A site that mixes exposed aromatic rings with charges of both signs is awkward to bind: a binder has to cover the greasy surface without burying a charge unpaired. That was the problem a DUF1801 domain-containing protein from Nocardioides posed for this nanobody.

Target sequence: MARKFADVESYLASFPDDVRAVLEAVRRAVLRAVPDAEETIAYDMPTYRLDGTALVHFAGWTTFVSLYPMPVFEGALETELAAYRATRGTGRFPLDRPIPYDLIEQVVRAMAAARS

Starting nanobody: DVQLVESGGGLVQPGGSLRLSCAASGDTDFIYDTGWYRQAPGKQRELVATISQFGKADYADSVKGRFTISRDNAKNTVYLQMNSLRPEDTAVYYCNAYALGPLLEIVDYWGQGTLVTVSS

The two are predicted to dock like this:
Amino acid sequence: MARKFADVESYLASFPDDVRAVLEAVRRAVLRAVPDAEETIAYDMPTYRLDGTALVHFAGWTTFVSLYPMPVFEGALETELAAYRATRGTGRFPLDRPIPYDLIEQVVRAMAAARS
Amino acid sequence: DVQLVESGGGLVQPGGSLRLSCAASGDTDFIYDTGWYRQAPGKQRELVATISQFGKADYADSVKGRFTISRDNAKNTVYLQMNSLRPEDTAVYYCNAYALGPLLEIVDYWGQGTLVTVSS
Repeated sequence: MARKFADVESYLASFPDDVRAVLEAVRRAVLRAVPDAEETIAYDMPTYRLDGTALVHFAGWTTFVSLYPMPVFEGALETELAAYRATRGTGRFPLDRPIPYDLIEQVVRAMAAARS
Repeated sequence: DVQLVESGGGLVQPGGSLRLSCAASGDTDFIYDTGWYRQAPGKQRELVATISQFGKADYADSVKGRFTISRDNAKNTVYLQMNSLRPEDTAVYYCNAYALGPLLEIVDYWGQGTLVTVSS
């Protein structure tokens, strides 16, 4: 099956300006956490790979941004994540309120650290 | 899972109009595109029109200028307004949702179809 988006730039360009700006900021937060990750498209979503395997995906929707996977953590990090935990091991960040970019960066950084 | 229910098909004379509806239910937050396909007897199913979650429409050349796809997000419903109908538009029309499935897979969901017959 042909891919819907060739790259993350083309993915972001498919969104209205206000949602695109949020997604660009999410992209920056992910890359701050994993600057060496390979950025690509899988499942029609921005996808970040470390050592040849997918670490995390994000996607924009009409009312939220999703992060997949968002594993269960311990301590203060999990306390902050609880409000954003959705079914199927995903994070859901509503667009009708501020997106917690620093928290997203922390999650992705913790996921990468657990890998190594 | 997503369930799709089409309605609005029927018999119409050439030059007439019909409006098809596709009501979506279930896990509708993860739909990328919704669209209409049609299948005439003895032919392969073909794309008619698609609309993205943000309202961007795309059409097969054979229907441009005659058909309009639109969406009502509050009702989770997509419409196909079909004007200037021709006998060659006779087909079963299927609603399709192109979506992210529960296992992070790309999934096509299909309705049962609604028959459109254009005949004098």

Nothing was measured; all structures and effects on binding were computed predictions. Numbering is sequential along each chain, with no antibody scheme. Each mutant was compared with the template, meaning the best design up to that point.

## Mutant 1: CDR1

Swapping aspartate 29 to asparagine and tyrosine 32 to histidine sent predicted binding sharply down. The aspartate had paired with target Arg92, while the tyrosine lay against target Asp44 and Trp61. The mutant could not be placed reliably, so blaming either loss would be guesswork.

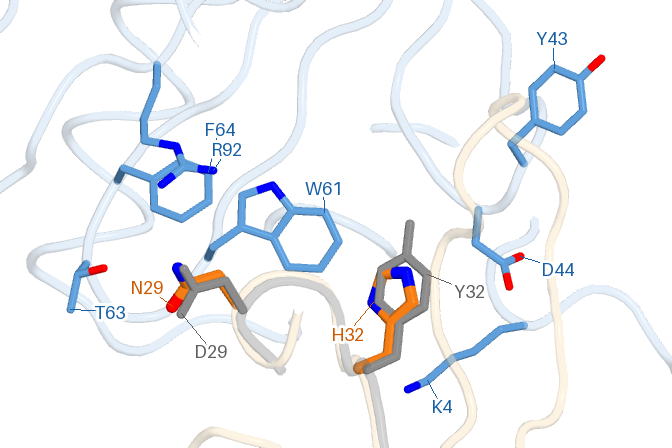
Aspartate 29 to asparagine and tyrosine 32 to histidine near target Trp61 and Arg92, with old side chains gray, new ones orange and target residues blue. Dashes in these pictures mark polar contacts in a single prediction; the text follows the consensus of the predictions, so the two can differ.

## Mutant 2: CDR1 and CDR3

Against the starting template, tyrosine 32 to lysine plus isoleucine 106 to leucine raised predicted affinity. The lysine kept the contact with target Trp61 and hydrogen-bonded to the backbone of target Asp44, as suits a long chain with a polar tip. The leucine packed much as isoleucine had. Elsewhere, binder Tyr98 and Asp108 picked up target Arg3, while binder Asp33 let go of target Lys4. Both swaps were kept.

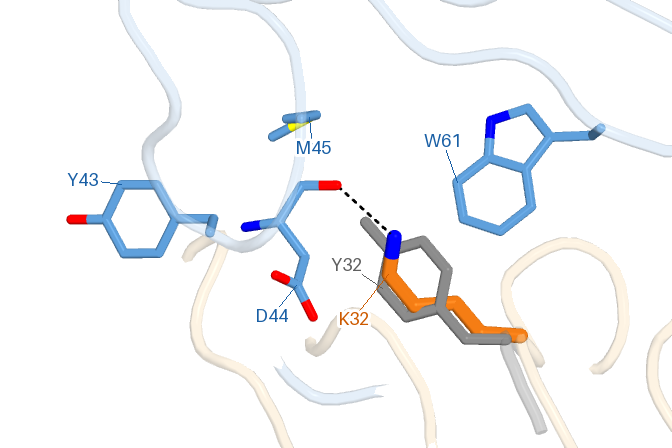
Tyrosine 32 to lysine beside target Tyr43, Asp44 and Trp61.

## Mutant 3: CDR2 and CDR3

The mutant with aspartate 58 to serine and tyrosine 98 to lysine was predicted to engage far less strongly than the template. It had no trustworthy pose. The aspartate had lacked a steady partner, but the tyrosine had rested on target Arg3, which might repel a lysine in this template.

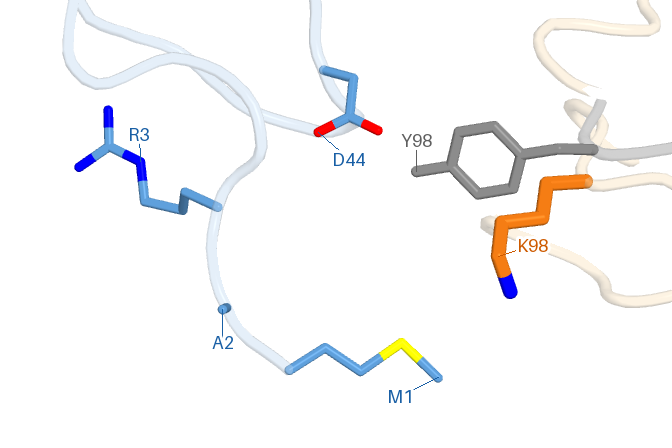
Tyrosine 98 to lysine near target Arg3 and Asp44.

## Mutant 4: CDR2 and CDR3

Phenylalanine 54 to leucine with leucine 104 to tyrosine, versus the template: much weaker predicted binding. The phenylalanine had covered target Phe15, Pro16, Val19 and Thr62, and the original leucine had met target Tyr43, Met45 and Tyr68. Resizing both side chains may have spoiled the fit, though no reliable pose emerged.

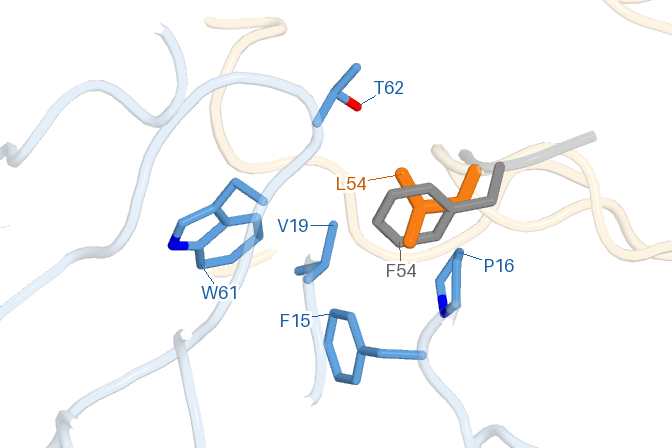
Phenylalanine 54 to leucine beside target Phe15, Pro16 and Val19.

## Mutant 5: CDR1 and CDR3

With aspartate 27 to tryptophan and aspartate 108 to glutamine, modelled binding went down. The swaps removed salt bridges to target Arg88 and Arg3, respectively. Tryptophan still leaned on that Arg88, and binder Asp33 regained target Lys4, but this apparently fell short.

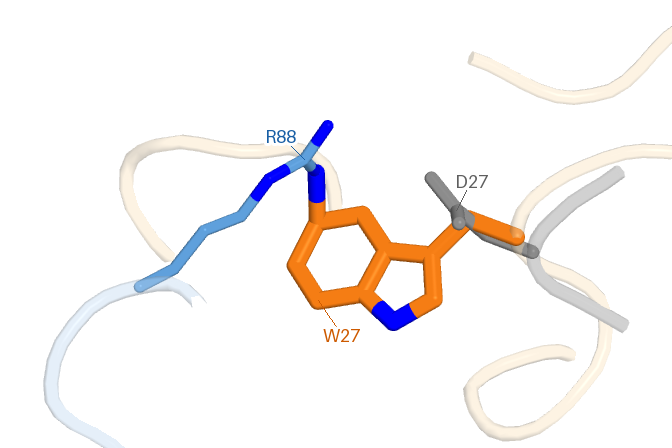
Aspartate 27 to tryptophan beside target Arg88.

## Mutant 6: CDR1 and CDR3

Relative to the template, isoleucine 31 to methionine plus aspartate 108 to glutamine lowered expected affinity. Either residue at 31 only grazed target Trp61. The contacts with target Arg3 vanished again, which cast suspicion on the shared glutamine swap without isolating it.

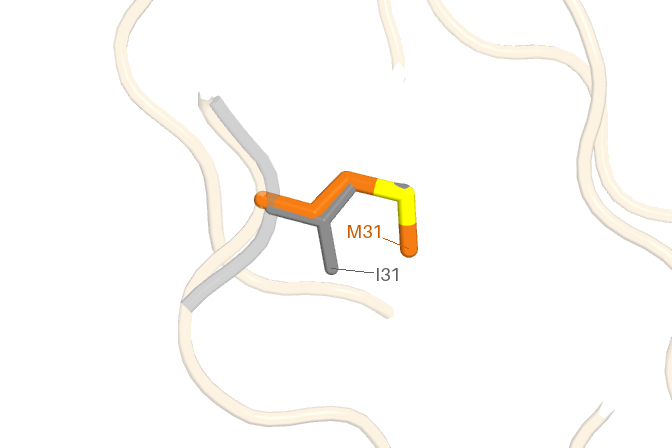
Isoleucine 31 to methionine, with no target residue near enough to draw.

## Mutant 7: CDR1 and CDR3

Carrying phenylalanine 30 to glutamate and leucine 106 back to isoleucine, the binder engaged more strongly than the template in the prediction. Phenylalanine had only packed against target Trp61 and Phe64. Glutamate kept the former contact, hydrogen-bonded to target Tyr68 and bridged to target Arg88 and Arg92, plausibly a better match for this basic patch. The isoleucine touched target Tyr43, and the binder traded target Arg3 for Lys4. This became the template.

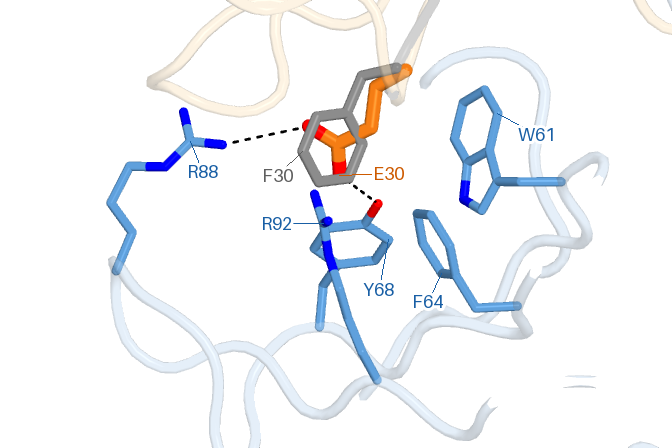
Phenylalanine 30 to glutamate among target Trp61, Tyr68, Arg88 and Arg92.

## Mutant 8: CDR2 and CDR3

Serine 52 to threonine, isoleucine 106 to asparagine and aspartate 108 to asparagine, versus the template: tighter predicted binding. Binder Asn106 exchanged packing on target Tyr43 for a hydrogen bond to target Asp44, which also gained a salt bridge from binder Lys32. Satisfying that carboxylate seemingly outweighed the polar contacts lost at target Arg88. Neither of the other new residues made steady contact. All three swaps went forward.

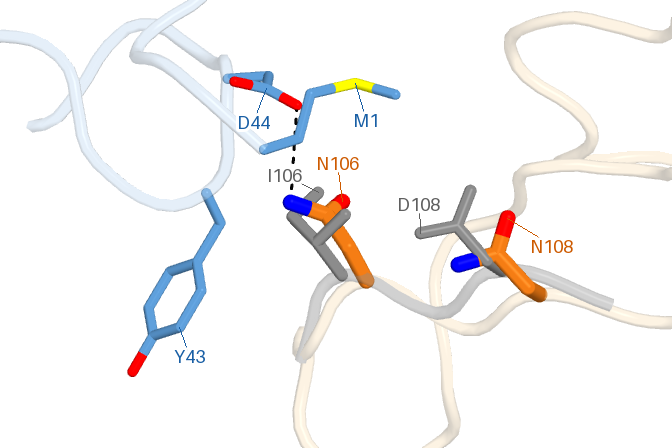
Isoleucine 106 and aspartate 108 to asparagine, with target Met1, Tyr43 and Asp44.

## Mutant 9: CDR1 and CDR3

After swapping lysine 32 to histidine and tyrosine 98 to lysine, predicted binding stayed about level, and the template stood. The tyrosine had already left target Arg3, perhaps explaining why lysine was now tolerated there. Histidine gave up the salt bridge to target Asp44, and the contacts did not explain why that cost so little.

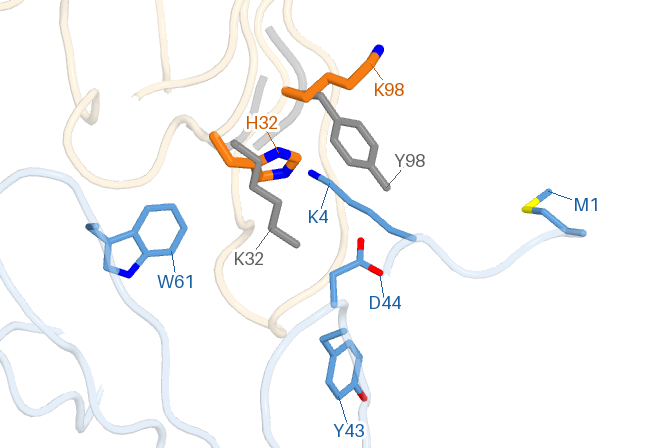
Lysine 32 to histidine and tyrosine 98 to lysine near target Lys4, Asp44 and Trp61.

## Mutant 10: CDR1 and CDR3

Against the template, aspartate 33 to glutamate, proline 102 to tyrosine and asparagine 106 to valine greatly lowered computed affinity. The glutamate still paired with target Lys4, and the tyrosine still reached target Arg88. Target Asp44, however, lost both the asparagine's hydrogen bond and its salt bridge with binder Lys32, a likely source of the drop.

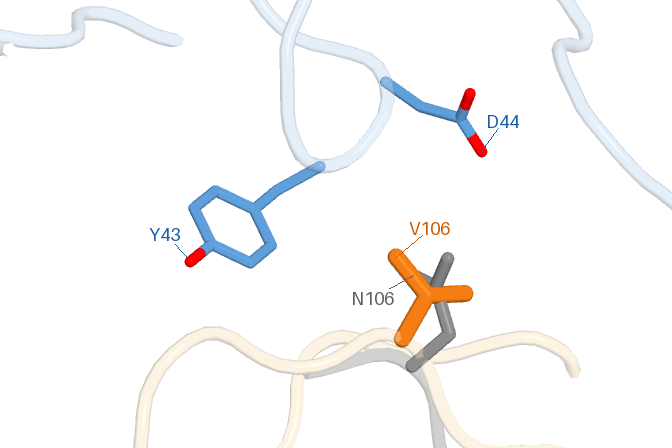
Asparagine 106 to valine beside target Tyr43 and Asp44.

## Mutant 11: CDR2 and CDR3

The mutant with phenylalanine 54 to leucine and leucine 100 to phenylalanine was modelled as engaging far more weakly than the template. Binder Leu54 reached target Phe15 but missed Pro16 and Thr62. The new ring at 100 gained target Tyr43 while binder Leu104 lost it, which suggested crowding.

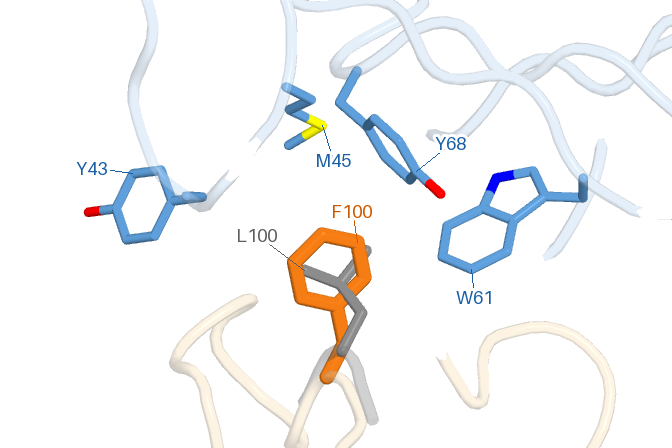
Leucine 100 to phenylalanine among target Tyr43, Met45, Trp61 and Tyr68.

## Mutant 12: CDR1 and CDR3

Glutamate 30 to aspartate with glutamate 105 to aspartate, versus the template: much weaker expected binding. The shorter acid at 30 held target Arg92 but lost Tyr68 and Trp61, while either acid at 105 merely brushed target Tyr43. With charge unchanged, reach was the probable issue.

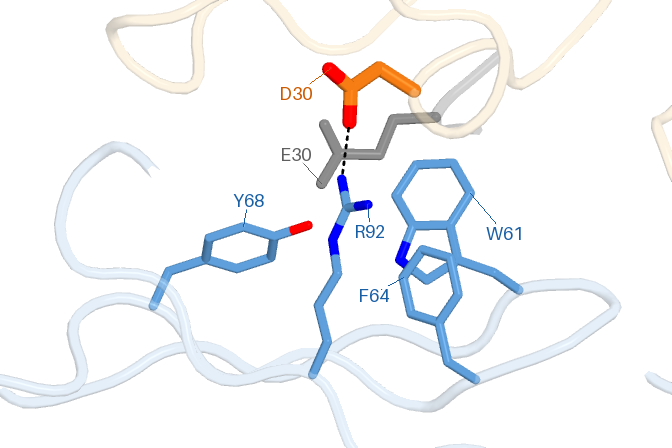
Glutamate 30 to aspartate near target Trp61, Tyr68 and Arg92.

## Mutant 13: all three loops

With aspartate 29 to tyrosine, phenylalanine 54 to leucine and leucine 104 to glutamine, predicted binding fell steeply. The old residues had supplied a salt bridge to target Arg92 and nonpolar packing around target Phe15 and Met45. No dependable pose emerged, and the blame could not be divided.

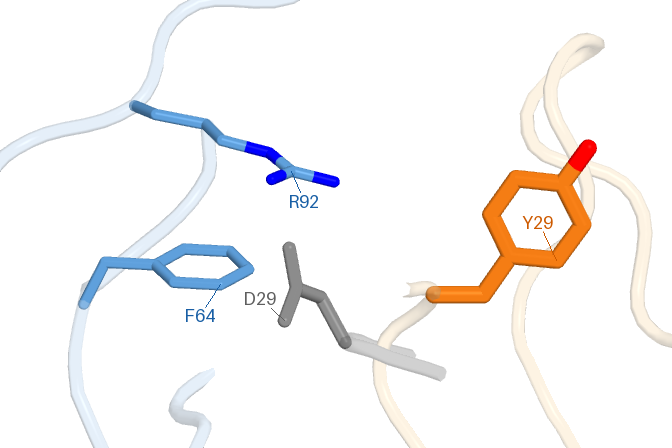
Aspartate 29 to tyrosine near target Phe64 and Arg92, with the mutant laid onto the earlier design's pose.

## Mutant 14: CDR3

From the template's baseline, proline 102 to aspartate plus glutamate 105 to leucine lowered modelled affinity. The aspartate turned packing on target Arg88 into a salt bridge, and the leucine settled against target Tyr43. Those gains did not explain the result; possibly the loop missed proline's stiffness, as binder Leu104 slipped off target Met45.

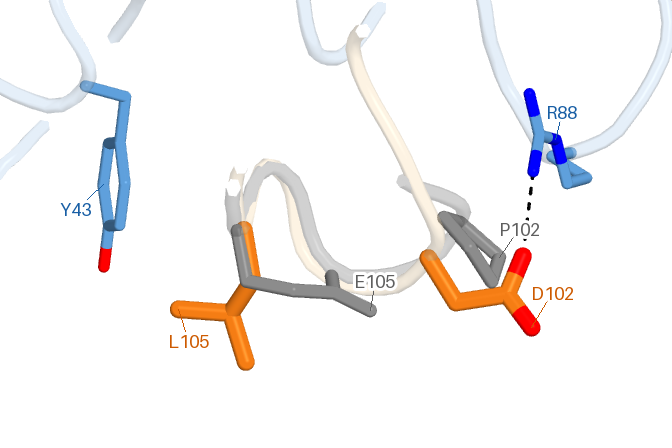
Proline 102 to aspartate and glutamate 105 to leucine, with target Tyr43 and Arg88.

## Mutant 15: CDR1

Reverting glutamate 30 to phenylalanine and lysine 32 to tyrosine gave a binder predicted to engage far less strongly than the template. Both rings met target Trp61, but the salt bridges they displaced, to target Arg92 and Asp44, and the hydrogen bond to target Tyr68 were apparently worth more.

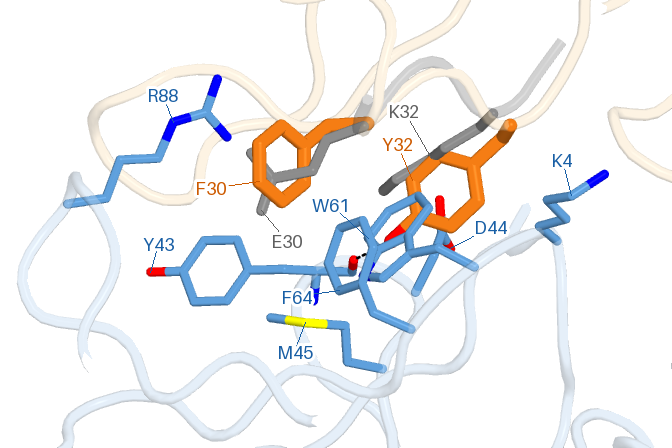
Glutamate 30 to phenylalanine and lysine 32 to tyrosine near target Asp44, Trp61 and Phe64.

## Mutant 16: CDR1 and CDR3

Aspartate 29 to tryptophan with tyrosine 98 to isoleucine, versus the template: about the same predicted binding. Tryptophan lay against target Phe64 and Arg92, perhaps making up for the lost salt bridge with its broad face. The tyrosine had hardly touched the target. Neither swap was kept.

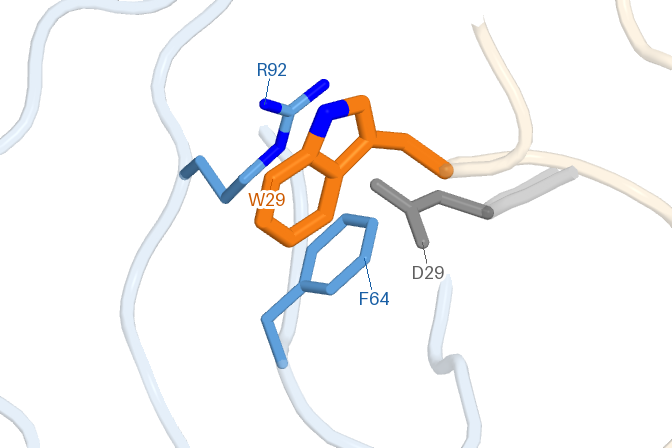
Aspartate 29 to tryptophan beside target Phe64 and Arg92.

## Mutant 17: CDR1 and CDR3

On swapping glutamate 30 to phenylalanine and asparagine 108 to aspartate, computed binding dropped sharply. The aspartate only skimmed target Met1, whereas phenylalanine again forfeited the bonds to target Tyr68 and Arg92. Since binder Lys32 remained this time, position 30 looked the likelier cause.

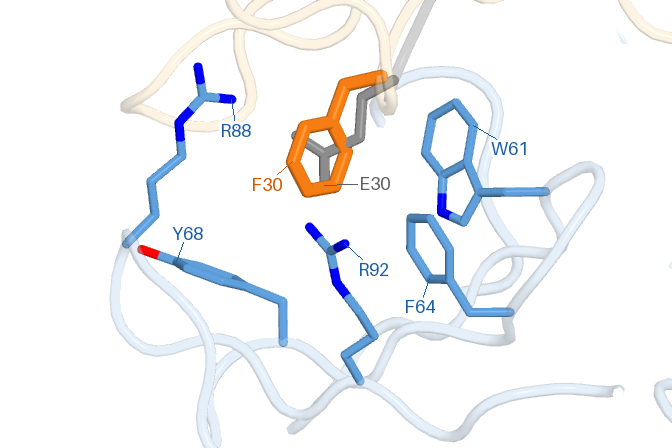
Glutamate 30 to phenylalanine among target Trp61, Phe64, Tyr68 and Arg92.

## Mutant 18: CDR2

Compared with the template, glutamine 53 to tyrosine plus phenylalanine 54 to methionine lowered predicted affinity. The tyrosine hydrogen-bonded to the target backbone at Gly60 instead of Thr62, and methionine still covered target Phe15 and Pro16. Both lost target Thr62, which may account for the decline.

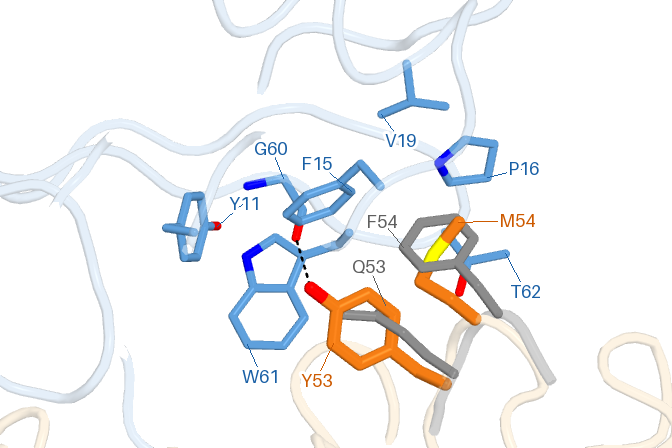
Glutamine 53 to tyrosine and phenylalanine 54 to methionine near target Phe15, Pro16, Gly60 and Thr62.

## What the predictions favored

Mutant 8 was the best overall, with a confidently modelled interface and far better predicted binding than the start. It carried phenylalanine 30 to glutamate, tyrosine 32 to lysine, serine 52 to threonine, isoleucine 106 to asparagine and aspartate 108 to asparagine.

Final nanobody: DVQLVESGGGLVQPGGSLRLSCAASGDTDEIKDTGWYRQAPGKQRELVATITQFGKADYADSVKGRFTISRDNAKNTVYLQMNSLRPEDTAVYYCNAYALGPLLENVNYWGQGTLVTVSS

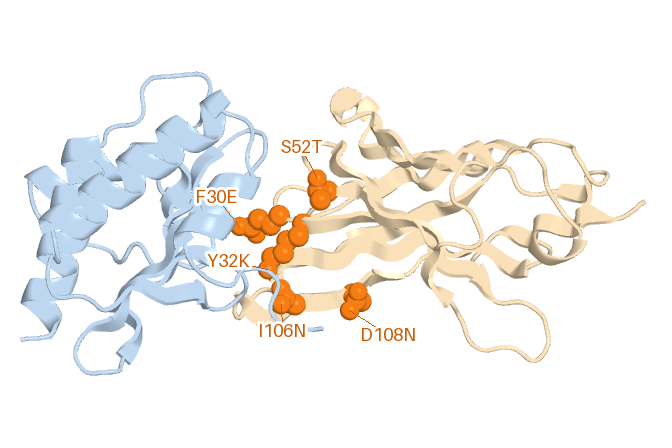
The final complex, with the target pale blue, the binder pale orange and side chains that differ from the start as orange spheres.

Because swaps always came in groups, the preferences at single positions remain inferences. The predictions favored a long acid at binder position 30, reaching target Tyr68 and Arg92, and polar partners for target Asp44: asparagine at 106 and lysine at 32, although a mutant with histidine at 32 held level. Binder Asp33 paired with target Lys4.

For packing, they favored binder Gln53 and Phe54 over the target's Phe15, Pro16 and Thr62 patch, and leucines at 100 and 104 against target Met45 and Tyr68. Binder position 29 accepted aspartate or tryptophan, and 98 was permissive once away from target Arg3. The swaps to avoid, on these predictions, were a ring or shorter acid at 30, a nonaromatic residue at 54, bulkier or polar replacements for the two leucines, and a return to a greasy side chain at 106.